# Side-chain swaps in a minibinder against diadenosine tetraphosphatase

The target is diadenosine tetraphosphatase: MDKIIYAIGDVHGRDDLLRDLHEHIRDYHKLMHSGRDAEFIHVGDYIDGGAHSREVIDRLMSGLGDFQMTCLLGNHEAMLLECLATDNRQAWYTWLSNGGEETLASFGMSLRFGGYDPDELRACLGEERIAWLKSLPLYKTIAPYLFVHAGIAPGVPIDEQQPKDMLWIRSRFLESEKDHGYVVVHGHTPGDEPVVKTNRICIDTGATSNGLLSAAVLHGTAAPVFLRAVGRPGKTA

The starting minibinder is: SRAQLEAIRGKVLALHHTFTNQDLNAAEKQDLWDKLTALEDEIDEIEKTANAEELEAIAIIRDHIAFVKELILQ

Predicted starting complex, target first:
């Protein structure tokens, strides 16, 4: 019943921080919650911006051994999938402008002036990674928490939420004081530290921009504890 | 030159990123539009002496600028 949840914020290609945070969480769990059932929940945005998006994807696909792992879809994964699904230049420009070039570089792709080549992108990613990305759920509920990448439209039941809101929402969700019926645990809108409100917890602390990757330790209705991996800001090679 | 075109492309990417990730008011949208227009003017000048490779780059960059301008108008 008292499962320990480790919710991990936006990674954005910082495989070094993800590796360090996973190790820190494992050590914390062994010390503080030995023998307890646990789940790692990553809230999306594994790719783009940082230099090691390929490594992040491969790490997450490998799993955590004895720990259950959930990876939610972030808007950056959705942008990449849109590039593959629609084969249109506009999706490509949108993704590249949001750090997609760093993801391409991590797969060894170098495109002149941002030229559009979805077939080469498919070949580079490979069908296994594409299938994994397509398998990512938009949200997960573990009472009293709702885990989602960006947030939810206030006043809308979870089963009526639009994917666009769950992936992209900002101010309309962040500024709402509504009781959502859950404490919403999310990323997408980075800050210098985690944000705790009565209705939400934001764990995006800017892995690339701040060199800070955060996890929330959630256990029933207890106050959250935060764990961190710290490194140099930037995309780091 | 190629270096000039790469610099312009980088600026277009940064302006597009701003549009995607911020809730811009009318004045901010106008500022973004004006910056994009200035980049088109720079491209027009480079085009006068562009070689074939540079003309291909110019076409891609112009298409990207046009796309962001279309987004601003929505």
């Amino acid at each position: 019943m008292d499962k320990i949840i480790y919710a991990i914020g936006d990674v954005h290609g910082r495989d070094d921080l993800l590796r360090d945070l996973h190790e820190h969480i494992r050590d914390y769990h062994k010390l503080m919650h030995s023998g307890r059932d646990a789940e790692f929940i990553h809230v999306g945005d594994y790719i783009d911006g940082g230099a090691h998006s390929r490594e992040v994807i491969d790490r997450l696909m490998s799993g955590l051994g004895d720990f259950q792992m959930t990876c939610l879809l972030g808007n950056h994964e959705a942008m990449l999938l849109e590039c593959l699904a629609t084969d249109n230049r506009q999706a490509w420009y949108t993704w590249l402008s949001n750090g997609g070039e760093e993801t391409l570089a991590s797969f060894g792709m170098s495109l002149r002036f941002g030229g559009y080549d979805p077939d080469e992108l498919r070949a580079c990613l490979g069908e296994e990674r594409i299938a994994w990305l397509k398998s990512l759920p938009l949200y997960k509920t573990i009472a009293p928490y709702l885990f989602v990448h960006a947030g939810i439209a206030p006043g809308v039941p979870i089963d009526e939420q639009q994917p666009k809101d769950m992936l992209w929402i900002r101010s309309r969700f962040l500024e709402s004081e509504k009781d959502h019926g859950y404490v919403v645990v999310h990323g997408h809108t980075p800050g210098d530290e985690p944000v705790v409100k009565t209705n939400r917890i934001c764990i995006d602390t800017g892995a690339t921009s701040n060199g800070l990757l955060s996890a929330a330790v959630l256990h029933g209705t207890a106050a959250p504890v935060f764990l961190r991996a710290v490194g140099r800001p930037g995309k780091t090679a | 030159s190629r270096a000039q075109l790469e610099a312009i492309r980088g600026k277009v990417l940064a302006l597009h990123h701003t549009f995607t990730n911020q809730d811009l008011n009318a004045a901010e949208k106008q500022d973004l539009w004006d910056k994009l227009t200035a980049l088109e003017d720079e491209i027009d000048e480079i085009e006068k002496t562009a070689n074939a490779e540079e003309l291909e780059a110019i076409a891609i960059i112009r298409d990207h600028i046009a796309f962001v301008k279309e987004l601003i108008l929505q």

All structures and effects on binding described here are computed predictions, not measurements.

## 1. H17→R and F19→L

Swapping H17→R and F19→L in the binder's helix 1 leaves predicted affinity about the same. H17 rests against target S97 and N98, whereas arginine only grazes them. Neither residue at position 19 keeps a steady contact with the target. The loss of packing seems tolerable in this pair, but the starting design remains the running best.

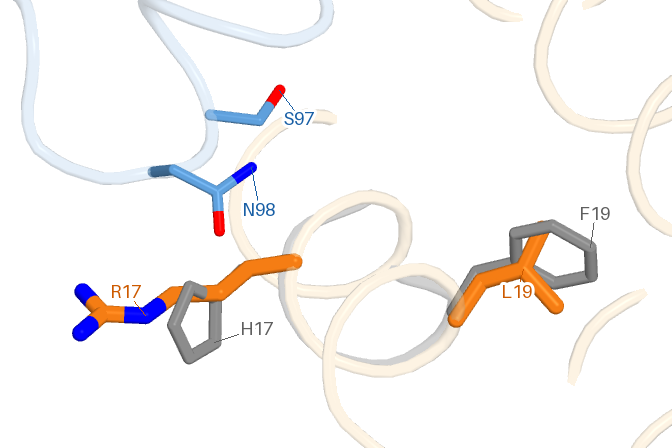
Binder swaps H17→R and F19→L with target S97 and N98, showing old side chains in gray, new ones in orange and target residues in blue. Throughout, dashed lines are the polar contacts of just the one model drawn; the description keeps to bonds found in a majority of the models.

## 2. I61→L

With I61→L in helix 3, the modelled interaction gets stronger. Isoleucine brushes target F113, and leucine has no lasting target contact here, so direct contacts do not explain the gain. Elsewhere, binder R2 no longer lies near the like-charged target R112, which may relieve some repulsion. This variant becomes the running best.

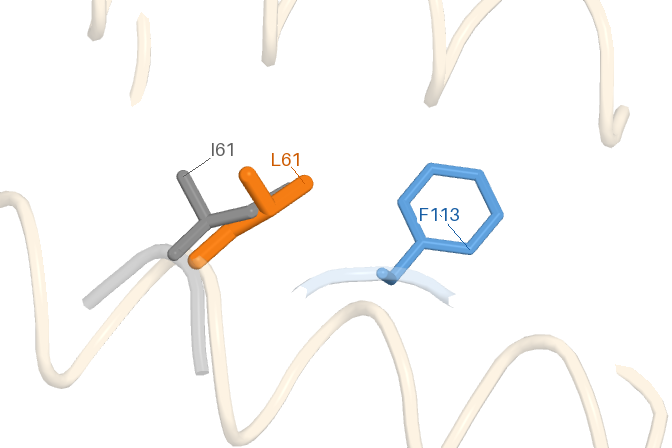
Binder swap I61→L with target F113.

## 3. H64→Y and L71→I

Together, H64→Y and L71→I in helix 3 make predicted affinity fall sharply. Tyrosine lies against target Y93 as histidine does, and position 71 has no steady target contact either way. Binder L61 gains contact with target F113, but binder H16 and D63 lose their packing against target T94 and Y93, respectively. The larger ring may crowd its neighbours, though this variant cannot separate the two swaps. Both are dropped.

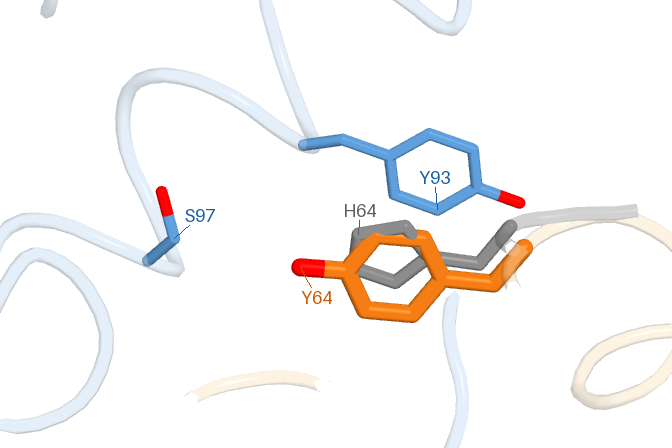
Binder swap H64→Y with target Y93 and S97.

## 4. N21→S and H64→I

The combination of N21→S in helix 1 and H64→I in helix 3 is predicted to destabilize the complex greatly. In the running best, N21 hydrogen-bonds to target N98 and H64 sits against target Y93. The variant cannot be placed reliably on the target, so its contacts are unknown. Serine's shorter reach or isoleucine's lack of a ring could contribute, and neither swap is kept.

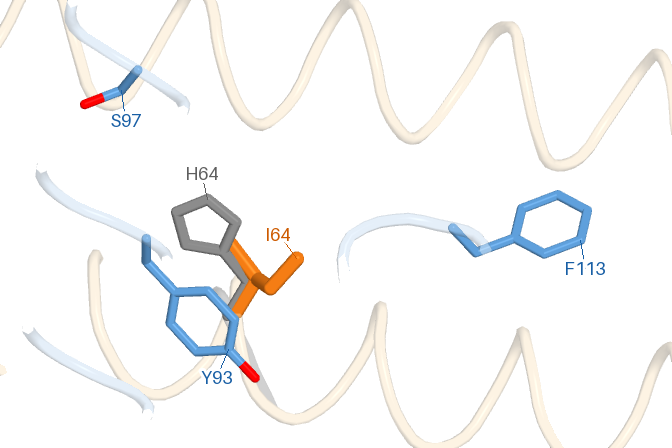
Binder swap H64→I with target Y93, S97 and F113.

## 5. H16→N

The single swap H16→N in helix 1 is expected to hurt badly. Histidine fits against target Y93, T94 and S97 and forms a hydrogen bond with S97. Asparagine retains only the packing with S97. Both side chains can donate and accept hydrogen bonds, so polarity alone seems insufficient: the site probably needs the breadth of the ring. H16 stays.

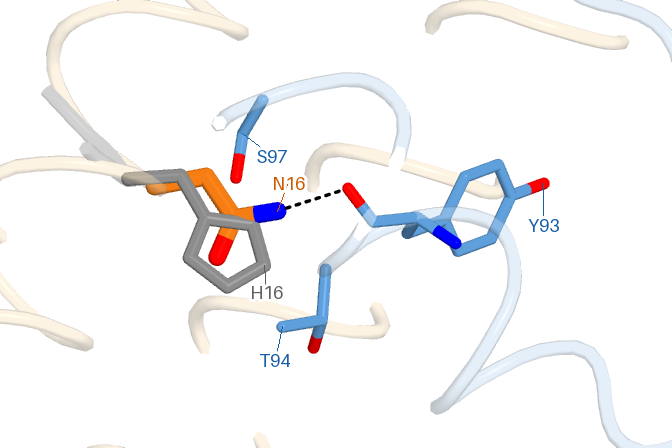
Binder swap H16→N with target Y93, T94 and S97.

## 6. H64→L

H64→L makes the modelled interaction much weaker. Leucine still touches target Y93. Binder R9 and H16 even gain hydrogen bonds to the backbone of target R112 and Y93, respectively, and binder L61 meets target F113, while binder L13 leaves target L96. These shifts do not explain so large a drop, and they show that added contacts need not raise predicted affinity. The swap is discarded.

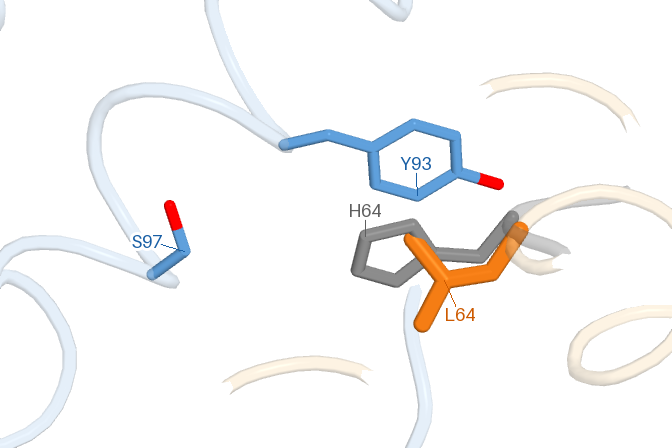
Binder swap H64→L with target Y93 and S97.

## 7. R2→I and H64→F

Predicted affinity falls steeply when R2→I, at the start of helix 1, accompanies H64→F. Beforehand, R2 leans on target F113 and H64 on target Y93. Afterwards, the binder's placement is too uncertain to read contacts from. Phenylalanine preserves a flat ring but lacks histidine's nitrogens, which may matter, although the swap at position 2 could share the blame. The running best is unchanged.

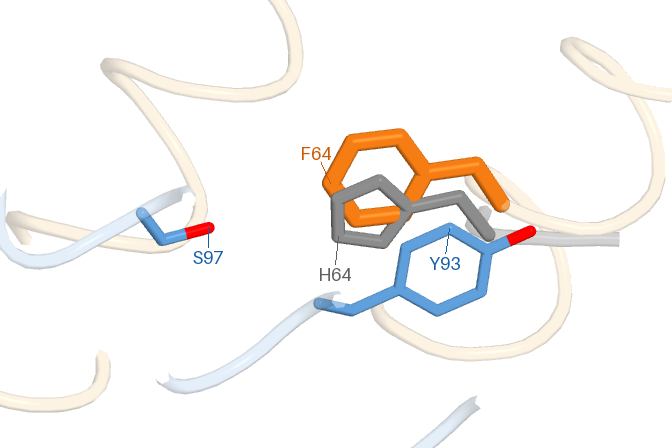
Binder swap H64→F with target Y93 and S97.

## 8. H16→G and T20→L

Pairing H16→G with T20→L in helix 1 weakens the modelled interaction. Glycine gives up histidine's contacts with target Y93 and T94 and scarcely reaches S97. At position 20, threonine's contact with target W168 gives way to leucine's with target T94, and binder L13 loses touch with target S97. Leucine may partly cover the surface that histidine vacates, which could explain a milder loss than with H16→N. Neither swap carries forward.

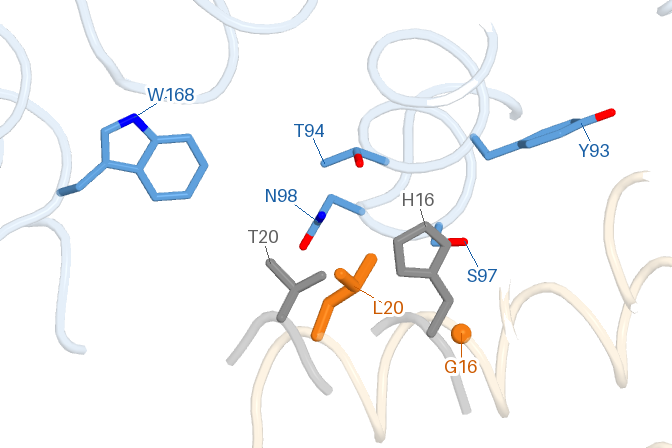
Binder swaps H16→G and T20→L with target Y93, T94, S97, N98 and W168.

## 9. L13→K

With L13→K in helix 1, predicted affinity rises sharply. Leucine lies against target L96 and S97. Lysine keeps the S97 contact and adds a salt bridge to target E101. It probably suits this spot because its hydrocarbon stem can pack while its positive tip reaches the carboxylate.

Elsewhere, binder H16 gains a hydrogen bond to target T94, binder N21 a backbone hydrogen bond to target R170, and binder L61 a contact with target F113. K13 joins L61 in the running best.

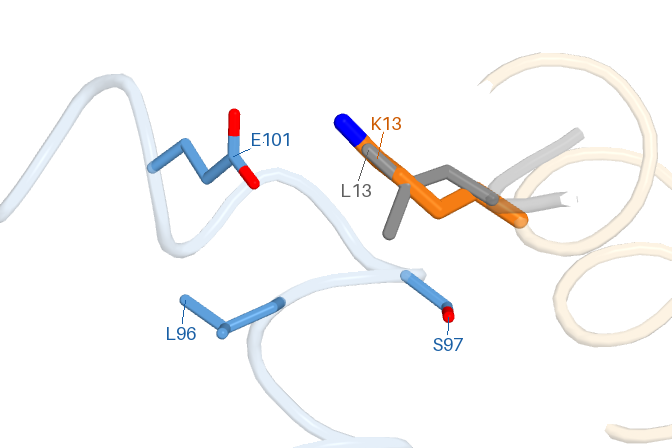
Binder swap L13→K with target L96, S97 and E101.

## 10. N21→E

N21→E, at the end of helix 1, leaves the modelled interaction about as strong as before. Asparagine's side-chain hydrogen bonds to target N98 and R170 are replaced by a salt bridge to R170, and the backbone hydrogen bond persists. Binder H17 and T20 gain hydrogen bonds to target N98, but H17 loses its packing there and binder H16 its bond to target T94. Gains and losses appear to cancel, and the running best keeps N21.

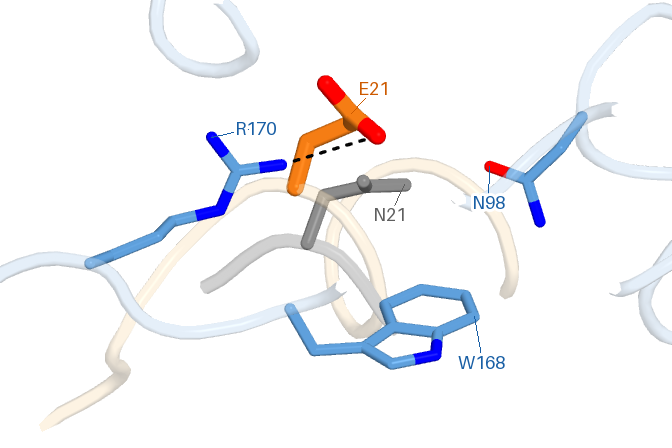
Binder swap N21→E with target N98, W168 and R170.

## 11. I60→W

Predicted affinity holds steady after I60→W in helix 3. Isoleucine contacts target F113, and tryptophan spreads further along that loop to G114 and G115. Binder K13 and D63 also add packing against target E101 and R89, respectively. There seems to be room for a large ring, but covering more of the loop brings no evident benefit, so I60 is retained.

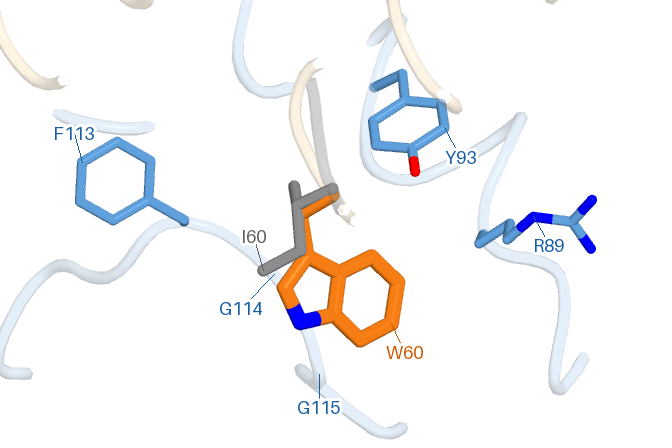
Binder swap I60→W with target R89, Y93, F113, G114 and G115.

## 12. H64→Y

On its own, H64→Y is predicted to destabilize the complex severely. Tyrosine maintains the contact with target Y93, yet binder K13 comes away from target S97 and binder H16 loses its hydrogen bond to target T94. A bulkier ring on helix 3 may disturb how helix 1 sits. This suggests that tyrosine could also account for the loss in variant 3. Histidine remains.

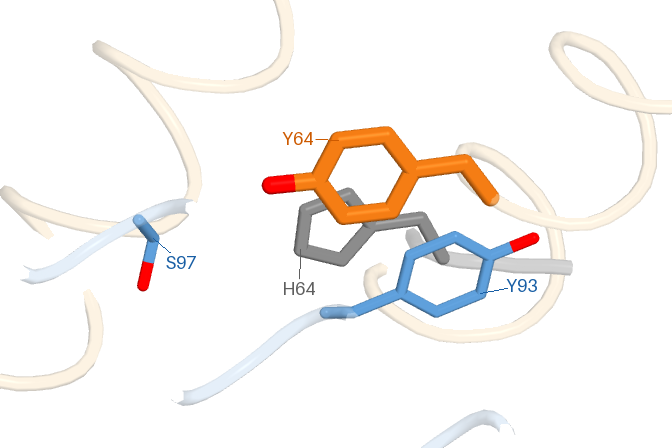
Binder swap H64→Y with target Y93 and S97.

## 13. I60→T and D63→M

The helix 3 swaps I60→T and D63→M are together expected to hurt a great deal. I60 rests on target F113, whereas threonine only skims F113 and Y93. D63 forms a salt bridge with target R89 and both packs against and hydrogen-bonds to target Y93, while uncharged methionine hardly meets either. Binder L61 also loses target F113. The missing polar bonds are a plausible cause, but neither swap is isolated. Both are set aside.

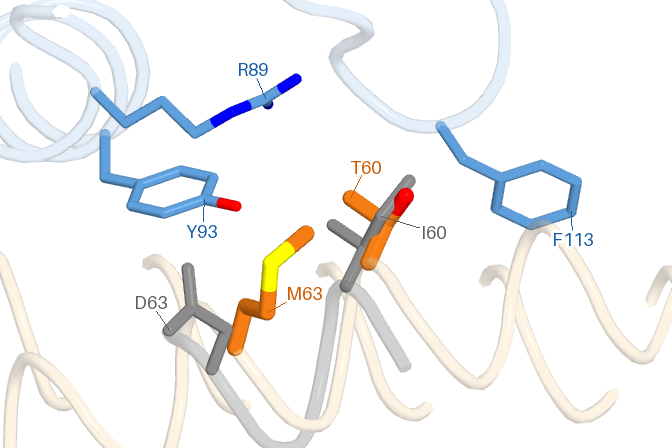
Binder swaps I60→T and D63→M with target R89, Y93 and F113.

## 14. N21→E and D23→E

Combining N21→E with D23→E, in the loop after helix 1, is predicted to stabilize the complex. E21 forms its salt bridge with target R170, and the surrounding contacts rearrange as in variant 10. D23 barely reaches target S171, but glutamate, one carbon longer, packs against it and hydrogen-bonds to both its side chain and its backbone.

Since N21→E alone makes little difference, the extra reach at position 23 probably supplies the gain, though it may depend on E21. Both swaps enter the running best.

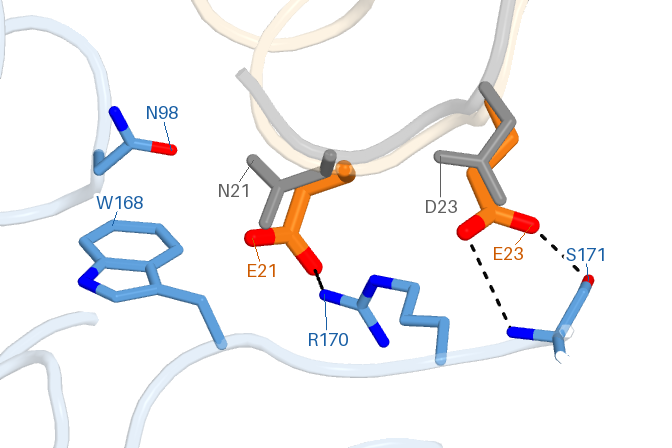
Binder swaps N21→E and D23→E with target N98, W168, R170 and S171.

## 15. K13→L

The reversal K13→L lowers predicted affinity. Leucine again lies against target L96 and S97, but the salt bridge to target E101 disappears. Binder H17 gains a hydrogen bond to the backbone of target S97, while binder E21 loses its backbone bond to target R170. Swaps in both directions thus support the inference that a positive charge suits this position. K13 stays.

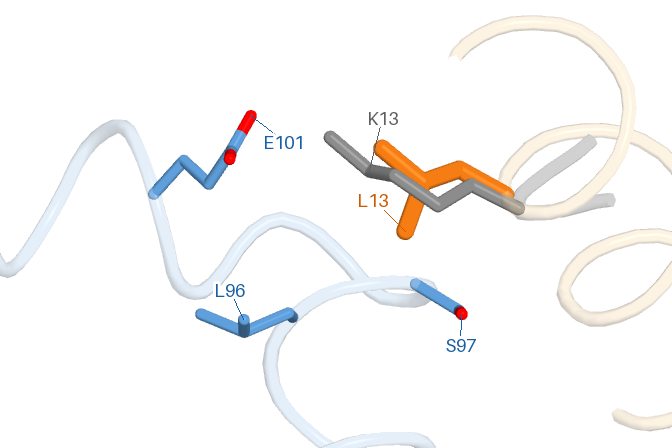
Binder swap K13→L with target L96, S97 and E101.

## 16. H64→I

The modelled interaction gets far weaker with H64→I alone. Histidine sits against target Y93, but the isoleucine variant has no dependable bound arrangement to compare. A branched aliphatic side chain may be a poor substitute for a compact polar ring. This swap could be enough to explain variant 4, and it is again rejected.

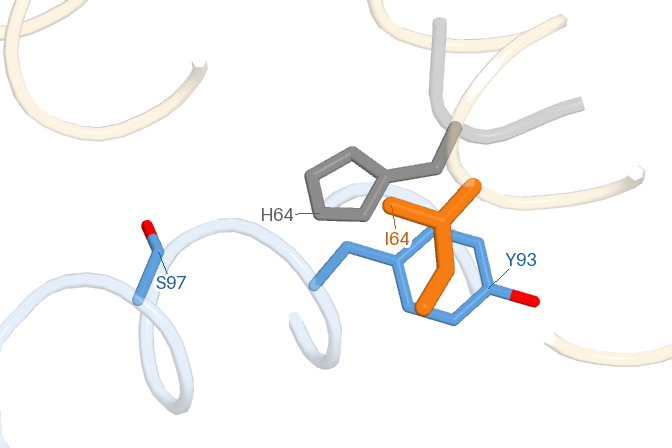
Binder swap H64→I with target Y93 and S97.

## 17. E21→R

Reversing a charge with E21→R is expected to hurt. Arginine keeps the backbone hydrogen bond to target R170 and reaches target P190, but forfeits the salt bridge. Binder H17 also trades its hydrogen bond to target N98 for packing against S97 and N98. A positive side chain beside target R170 is probably unfavorable, and the running best retains E21.

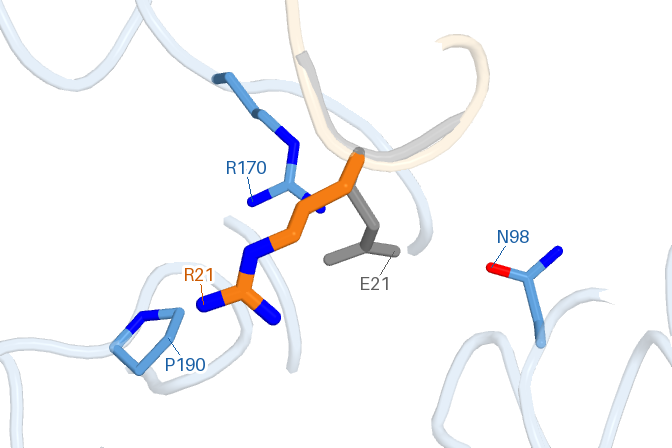
Binder swap E21→R with target N98, R170 and P190.

## 18. I60→V

I60→V leaves predicted affinity essentially unchanged. In the running best, isoleucine now lies against target G114, and valine makes the same contact with one carbon fewer. Together with the tryptophan variant, this suggests that position 60 accepts hydrophobic side chains of quite different sizes. The swap is not adopted.

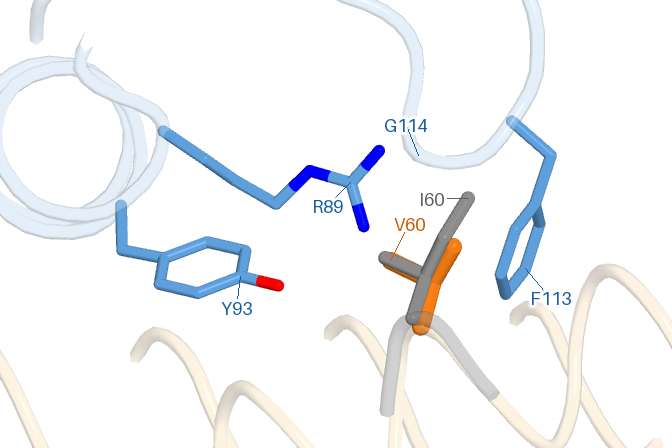
Binder swap I60→V with target R89, Y93, F113 and G114.

## What this target wants from a binder

The best design overall is variant 14, which carries L13→K, N21→E, D23→E and I61→L and has a much higher predicted affinity than the start.

Its sequence is: SRAQLEAIRGKVKALHHTFTEQELNAAEKQDLWDKLTALEDEIDEIEKTANAEELEAIAILRDHIAFVKELILQ

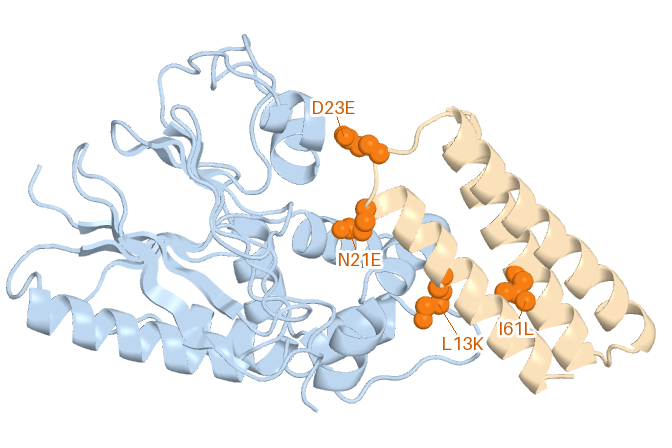
The final complex, with the target in pale blue, the binder in pale orange and side chains that differ from the start as orange spheres.

The predictions favor histidine at binder positions 16 and 64, both against target Y93, with H16 also reaching target T94 and S97. Every variant that replaces H64, whether with tyrosine, phenylalanine, leucine or isoleucine, has far lower predicted affinity, although the contacts do not fully explain why.

Around these rings, the predictions favor complementary charges with enough reach: lysine at 13 for target E101 and, judging from a paired swap, aspartate at 63 for target R89. Glutamate or asparagine at 21 suits target R170, and glutamate at 23, tested alongside E21, reaches target S171.

Leucine is favored at 61, which in the final model surrounds target F113 together with binder R2, L5, E6, R9 and A57. Position 60 accepts isoleucine, valine or tryptophan. The predictions argue against replacing either key histidine, removing the charge at 13, placing arginine at 21, or combining threonine at 60 with methionine at 63.